# A nanobody against a DUF86 domain-containing protein

Target, a DUF86 domain-containing protein from Methanosarcinales: MEIDQDVIESKLDIIERNLEFLDEFEYTDSEEFLGSYRGVQAAKYSLLEITECCIDIASHIIAVKSMGRAEEYRGMFHLLGEKGVIEKDLAERLGDLAGFRNLLVHRYGDVDNAVVLEMIQSELADVVEFERAVVRFVDRGQ

Starting binder, a nanobody: QVQLVESGGGLVQVGGSLRLSCVVSGSVDDVLRVGWYRQAPGKRREMVADISSSDSANYAGSVKGRFTISRDNAKKTSYLQMNNVKPEDTGVYYCRLLAINIYWGQGTQVTVSS

In silico complex, binder last:
């Protein structure tokens, strides 16, 4: 089976749109962020979309390249690291993203806004690194 | 109700070693990171080290190669091993847990004397 480039590009476009949006919060003071209900809700949704797209990309690659099974989303990134799609260090760091996705899906209204801000300010570099690795992987498999 | 309790702080001589421990009591699901922060007199609190649930560790440049963070999930404990300590390492060290909320310990004093 071949990688579906349209699927990958569609997911990357969604990630990029949300990364551009979240960039405005990179240096935001915590009091300013916490005081904006609209800002917090928009940021939560953007982070959820990013994490879902990263998982969808990982799932697609694993399935198409028959890389094995992962029972949890953390295991999906681990498989990509084991198979050389992404660096092993990056695979480990993306485990935090999978954990945060679980919080957003199952505990959405309960997640402390300070945690949301922390994820924006400290974790998005890993998403950018993931995007770059995916693009390289797809280009080489042409 | 989640509590973080630090221990192991105290007086240590320049070049010496000290091991800090942080025990988490209570139930916390989906822990993203456990970390150690410090605040020196007259300075802002700064990150020293953190470790993810996948054991990926990060260190401040000022402590890299001298300090090691680790954790024991069965004991709900994180550790900061401080080796070759310097006067600039003096401060109050706080354990931090990142999960659904941000949780902080009470802090433990580390004083490096010559």
């Amino acid at each position: 089976m071949e990688i579906d480039q349209d699927v990958i590009e569609s997911k990357l476009d969604i990630i990029e749109r949300n990364l551009e949006f979240l960039d405005e919060f990179e240096y935001t003071d915590s009091e300013e962020f916490l005081g904006s209900y609209r800002g917090v809700q928009a940021a939560k949704y953007s982070l959820l979309e990013i994490t879902e797209c990263c998982i969808d990309i990982a799932s697609h690659i694993i399935a198409v390249k028959s890389m094995g099974r992962a029972e949890e989303y953390r295991g999906m990134f681990h498989l990509l690291g084991e198979k050389g799609v992404i660096e092993k260090d990056l695979a480990e760091r993306l485990g935090d993203l999978a954990g945060f996705r679980n919080l957003l899906v199952h505990r959405y209204g309960d997640v402390d806004n300070a945690v949301v801000l922390e994820m924006i300010q400290s974790e998005l570099a890993d998403v950018v690194e993931f995007e770059r690795a995916v693009v390289r992987f797809v280009d080489r498999g042409q | 109700q989640v509590q973080l309790v630090e221990s192991g702080g105290g007086l240590v001589q320049v070049g010496g070693s000290l091991r800090l421990s942080c025990v988490v009591s209570g139930s916390v699901d989906d822990v993203l990171r456990v970390g150690w922060y410090r605040q020196a007199p007259g300075k802002r609190r700064e990150m020293v080290a953190d470790i993810s649930s996948s054991d990926s560790a990060n260190y401040a440049g000022s402590v890299k190669g001298r300090f090691t963070i680790s954790r024991d999930n069965a004991k709900k404990t994180s550790y900061l091993q401080m080796n070759n300590v310097k006067p600039e390492d003096t401060g109050v060290y706080y354990c931090r847990l990142l999960a659904i909320n941000i949780y902080w310990g009470q802090g433990t004093q580390v004083t490096v004397s010559s």

The site is mostly helical. Its nonpolar center includes target Gly99, Phe100, Leu103 and Val115, bordered by charged residues and a loop carrying Val111 and Asp112. The binder's CDR1 loop covers Leu103, CDR2 reaches Arg74 and Glu92, and CDR3 runs past Val115 to the target loop. Numbering is sequential along each chain and follows no antibody scheme.

All structures and binding outcomes here come from computation, not measurement. Each mutant is made from, and compared with, the best design so far.

## The nonpolar center and the target loop

The outcome of Leu32→Glu/Ser52→Asn/Ser54→Asn/Arg96→Asn is a large predicted loss of binding. No reliable complex emerges, so new contacts cannot be read. Binder Leu32 originally lies against target Gly99, Phe100 and Leu103, and binder Arg96 pairs with target Glu118. Burying a carboxylate and removing a salt bridge could both be costly.

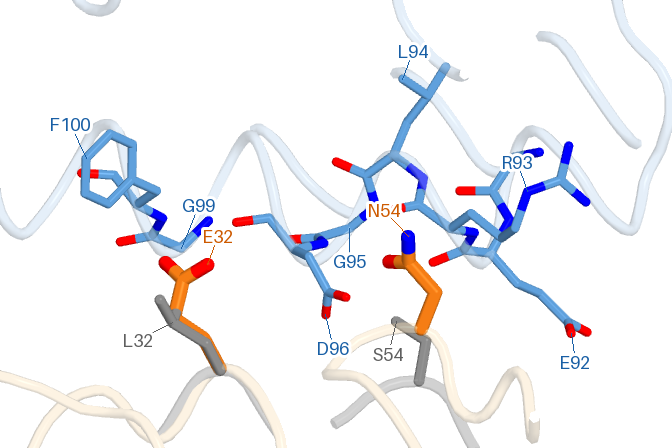
Leu32→Glu and Ser54→Asn, overlaid on the earlier pose near target Glu92, Gly99 and Phe100, with old side chains gray, new ones orange and target residues blue. Here and below, any dashes link polar atoms that lie close in one sampled model; the text goes by what most predictions agree on, which may be fewer bonds.

Asn101→Thr has a favorable effect on predicted binding. Asparagine simply rests against target Asp112, whereas threonine also hydrogen-bonds to it. That bond plausibly outweighs the lost contact between binder Ile102 and target Ala114. This mutant becomes the best design so far.

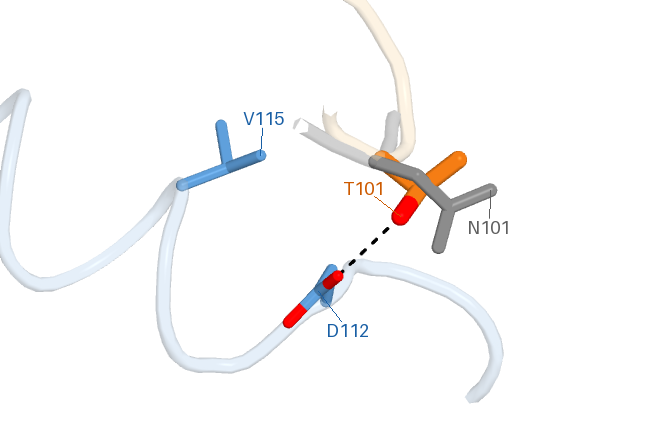
Asn101→Thr beside target Asp112 and Val115.

As a variant of that design, Leu32→Asn/Arg33→Ile/Ser53→Gly/Arg96→Leu is predicted to be a much weaker binder. Its placement is uncertain. The mutations put an amide at the nonpolar center and remove side chains bonded to target Asp96, Arg74 and Glu118, and their individual costs cannot be separated.

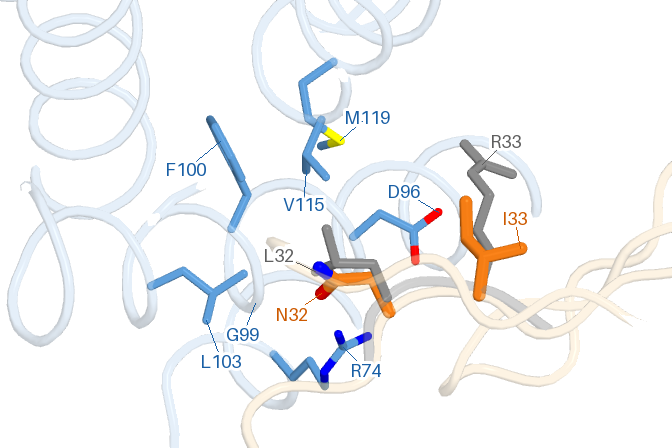
Leu32→Asn and Arg33→Ile, overlaid on the earlier pose near target Asp96, Phe100 and Leu103.

The outcome of Ile100→Leu is a loss of predicted binding. Both isomers touch target Leu103, Arg107, Asp110 and Val111 and form a main-chain hydrogen bond with Asp112. Elsewhere, target Asp96 trades its salt bridge with binder Arg33 for a hydrogen bond with Ser54, and binder Ile102 regains target Ala114. These contacts offer no clear explanation, though isoleucine's shape may fit better.

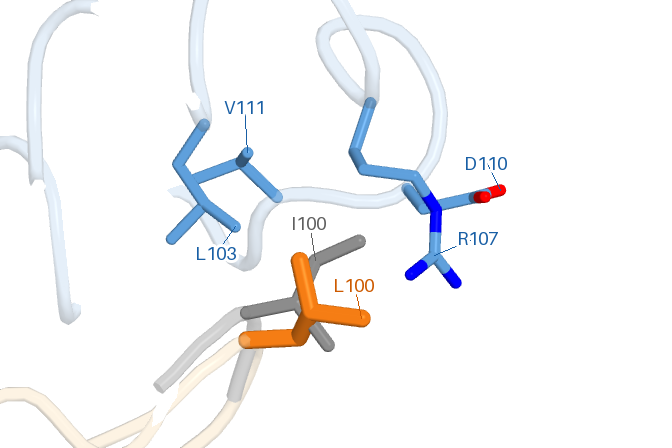
Ile100→Leu among target Leu103, Arg107, Asp110 and Val111.

## The charged rim and neighboring contacts

Arg33→Asn/Ser53→Trp/Ser54→Glu/Thr101→Ala is strongly unfavorable for modelled binding. Asn33 hardly reaches target Asp96, with which arginine formed a salt bridge. Both serines had hydrogen-bonded to target Arg74, but Trp53 only leans on it and Glu54 grazes it. Ala101 touches target Asp112 without a hydroxyl to donate. The combined loss of polar bonds probably accounts for the result.

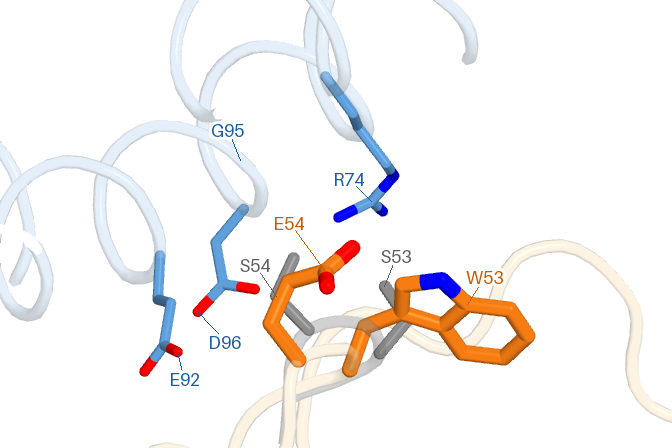
Ser53→Trp and Ser54→Glu near target Arg74, Glu92 and Asp96.

The Asp55→Gly mutant is predicted to bind about as well as the best design so far. Neither residue makes a persistent target contact, which suggests that the side chain is dispensable. The mutation is not kept.

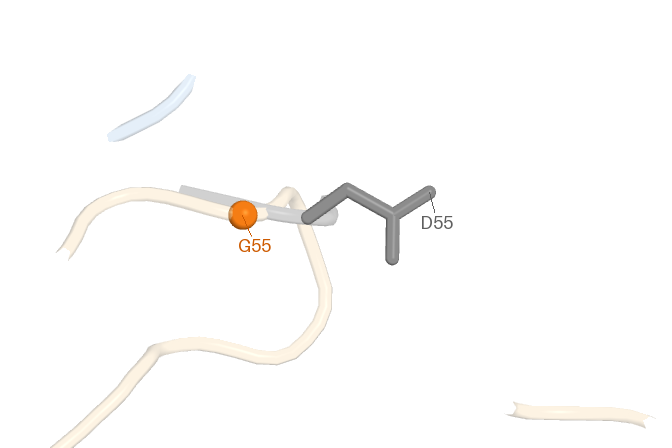
Asp55→Gly, with no target residue close enough to draw.

The outcome of Asp29→Ser is no real change in predicted binding, and it is not kept. Both short side chains only brush target Arg107, so the charge apparently contributes little. Target Asp96 again switches from binder Arg33 to Ser54, here without evident cost.

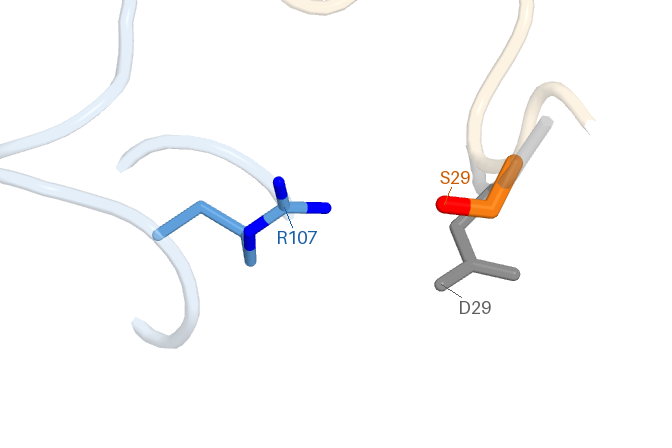
Asp29→Ser near target Arg107.

Leu32→Tyr/Ser52→Lys/Ser54→Gln/Ile100→Met has a strongly unfavorable effect on computed binding. Tyr32 leaves leucine's nonpolar partners for target Asp96, Met119 and Glu123, and Met100 loses target Leu103. Lys52 forms salt bridges with target Glu123 and Asp126 but approaches the like-charged Arg93. Binder residues 53 and 54 both lose their hydrogen bonds to target Arg74. The new pairings seem unable to repay this disruption.

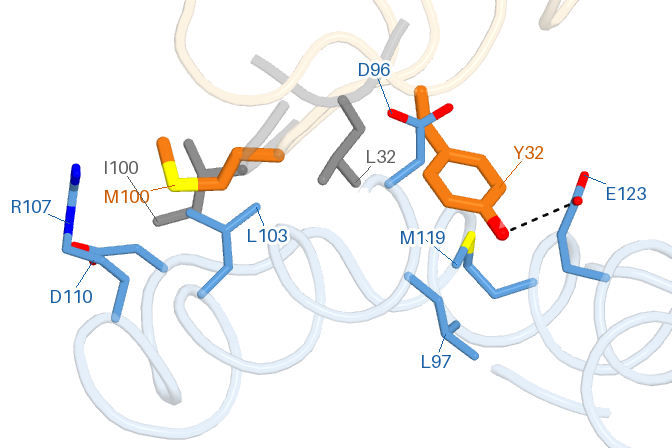
Leu32→Tyr and Ile100→Met near target Asp96, Leu103, Arg107 and Met119.

As a variant of the best design so far, Asp29→Glu/Asp30→Ile/Ser54→Gly/Asp55→Gly is a stronger predicted binder. Glu29, one methylene longer, forms a salt bridge with target Arg107. Ile30 extends aspartate's contact with target Leu103 to Gly99 and Asn102, placing hydrocarbon on a largely nonpolar surface.

Gly54 gives up a hydrogen bond to target Arg74, but binder Ser53 and Ser56 gain bonds to target Asp96 and Asp89, respectively, perhaps because the glycines let CDR2 settle differently. No single mutation can take the credit, and all four are carried forward.

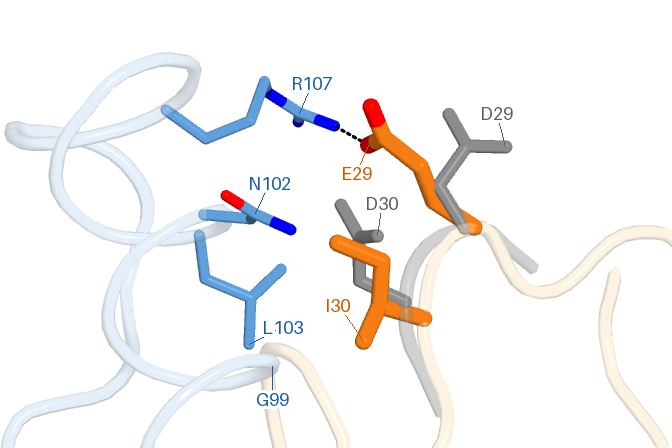
Asp29→Glu and Asp30→Ile beside target Gly99, Asn102, Leu103 and Arg107.

The outcome of Ser52→Gly is essentially unchanged predicted binding. The serine's hydrogen bond to the main chain of target Glu92 disappears, as do the links from binder Arg33 to target Glu123 and from binder Ser53 to target Asp96. These bonds may be worth little, since water competes for exposed polar groups. Ser52 is retained.

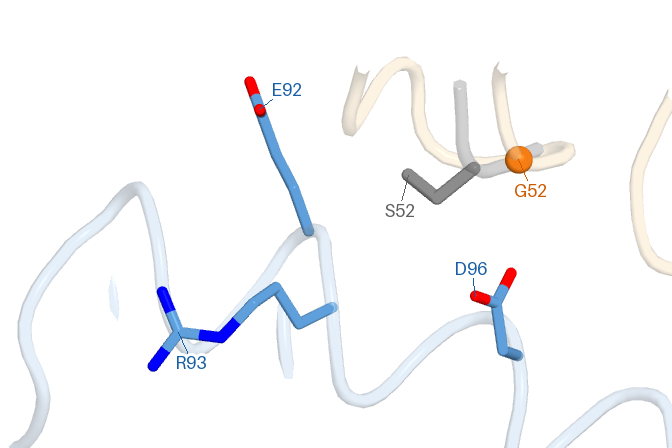
Ser52→Gly near target Glu92, Arg93 and Asp96.

## CDR3 and the flanking helices

Gly54→Asn/Ser56→Asp/Ile100→Val/Thr101→Ser is unfavorable for predicted binding. Asn54 gains hydrogen bonds to target Glu92, while Asp56 loses serine's bond to target Asp89. The smaller Val100 no longer reaches target Asp110 or Val111, and Ser101 keeps the hydrogen bond to Asp112 without threonine's packing. A looser fit against the target loop is one plausible cause.

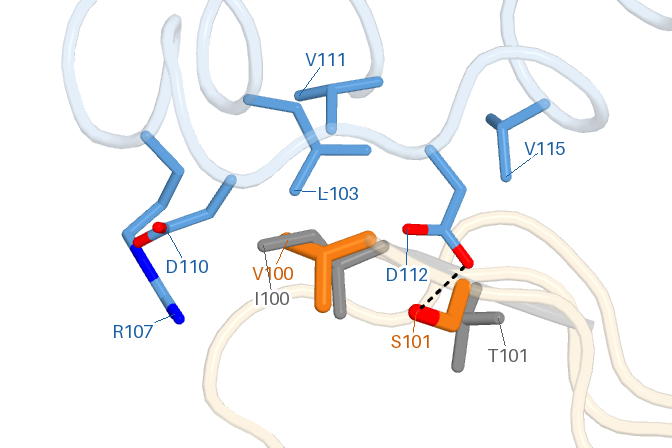
Ile100→Val and Thr101→Ser near target Leu103, Asp110, Val111 and Asp112.

The Leu98→Thr mutant is a weaker predicted binder than the best design so far. Leucine lies against target Val115 and Glu118. Threonine keeps the valine contact and hydrogen-bonds to the glutamate instead. Since this is the only mutation, the larger nonpolar side chain appears to be worth more than the added bond.

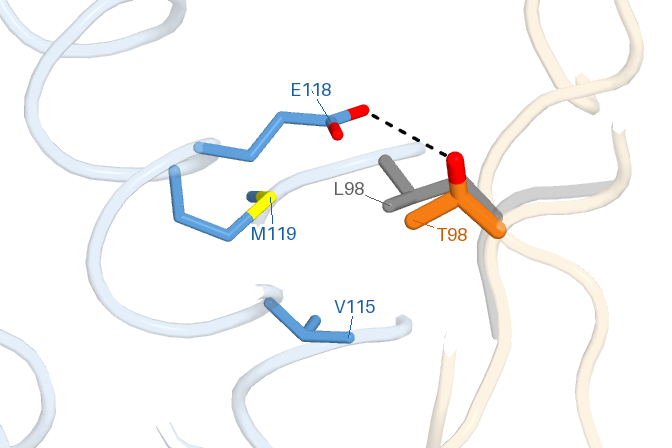
Leu98→Thr beside target Val115, Glu118 and Met119.

The outcome of Glu29→Asp/Leu32→Tyr/Gly54→Tyr/Ser56→Asp is a large loss of modelled binding. Asp29 preserves the salt bridge to target Arg107, and Tyr54 adds contacts around target Glu92, but Asp56 loses the bond to Asp89. Tyr32 still touches target Phe100 yet leaves Gly99 and Leu103, and binder Ile30 also loses Leu103. The ring may be too bulky for leucine's place.

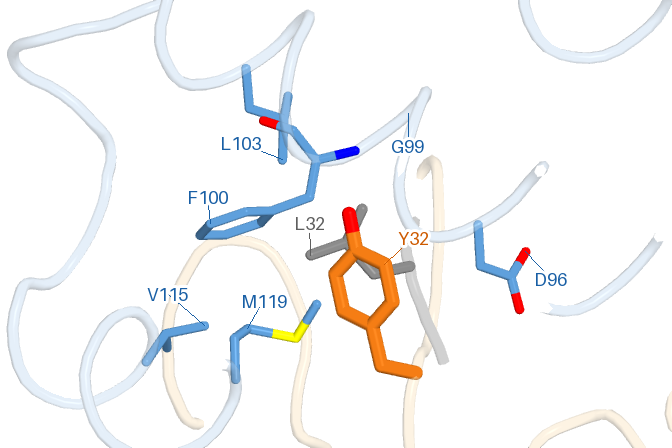
Leu32→Tyr among target Asp96, Gly99, Phe100, Leu103 and Met119.

Glu29→Asp/Gly54→Asn/Ser56→Thr/Ile102→Asp has a strongly unfavorable predicted effect. The complex is too uncertain to assign contacts. Binder Ile102 had rested on target Ala114, and an aspartate there could be repelled by this acidic region, although the other mutations may contribute.

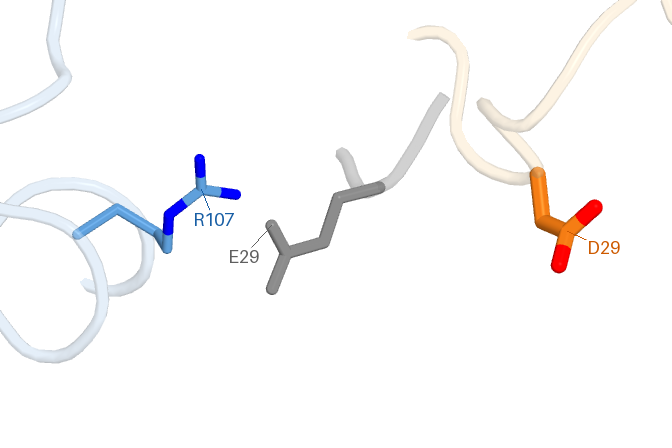
Glu29→Asp, overlaid on the earlier pose near target Arg107.

As a variant of the best design so far, Leu32→Ile/Leu98→Ser/Ala99→Trp/Thr101→Met is expected to bind far more weakly. No dependable binding geometry is found. Ser98 shrinks the side chain covering target Val115, and Met101 lacks the hydroxyl that bonded to Asp112. Ile32 and Trp99 may also fit poorly near target Leu103, which Ala99 only skimmed.

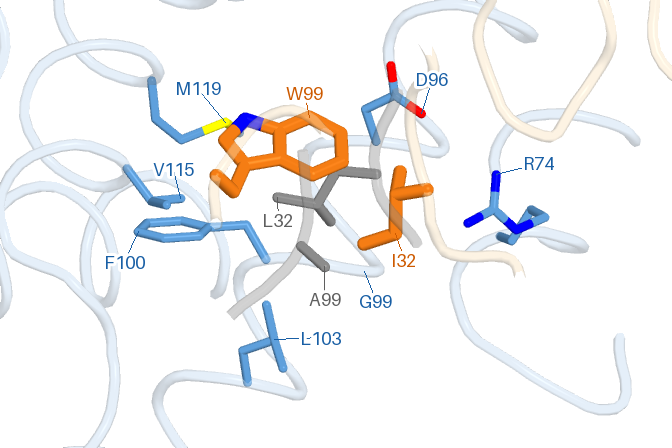
Leu32→Ile and Ala99→Trp, overlaid on the earlier pose near target Phe100, Leu103 and Val115.

## What the target wants from a binder

The best design overall carries Asp29→Glu/Asp30→Ile/Ser54→Gly/Asp55→Gly/Asn101→Thr. It has a confidently modelled interface and is predicted to bind far better than the starting nanobody.

Final sequence: QVQLVESGGGLVQVGGSLRLSCVVSGSVEIVLRVGWYRQAPGKRREMVADISSGGSANYAGSVKGRFTISRDNAKKTSYLQMNNVKPEDTGVYYCRLLAITIYWGQGTQVTVSS

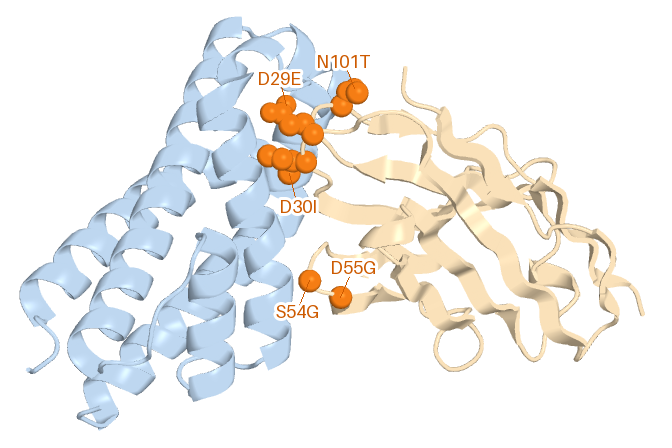
The final complex, with the target pale blue, the binder pale orange and side chains that differ from the start as orange spheres.

The predictions favor an aliphatic core, with binder Ile30, Leu32, Leu98 and Ile100 covering the target surface around Gly99, Phe100, Leu103, Val111 and Val115. Single mutations support leucine over threonine at 98, isoleucine over leucine at 100, and threonine over asparagine at 101, where it both touches and hydrogen-bonds to target Asp112. The case for Ile30 and Leu32 rests on combined mutations.

Around this core, the favored design matches charges: binder Glu29 meets target Arg107, while binder Arg33 and Arg96 face the acidic patch of target Asp96, Glu118 and Glu123. Its CDR2 residues are small, with glycines at 54 and 55 and with Ser53 and Ser56 bonding to target Arg74 and Asp89, respectively.

The predictions discourage combinations that put polar or aromatic residues at binder position 32, remove the interface arginines, or load CDR2 with bulky side chains. They also argue against giving up close nonpolar packing merely to add a hydrogen bond.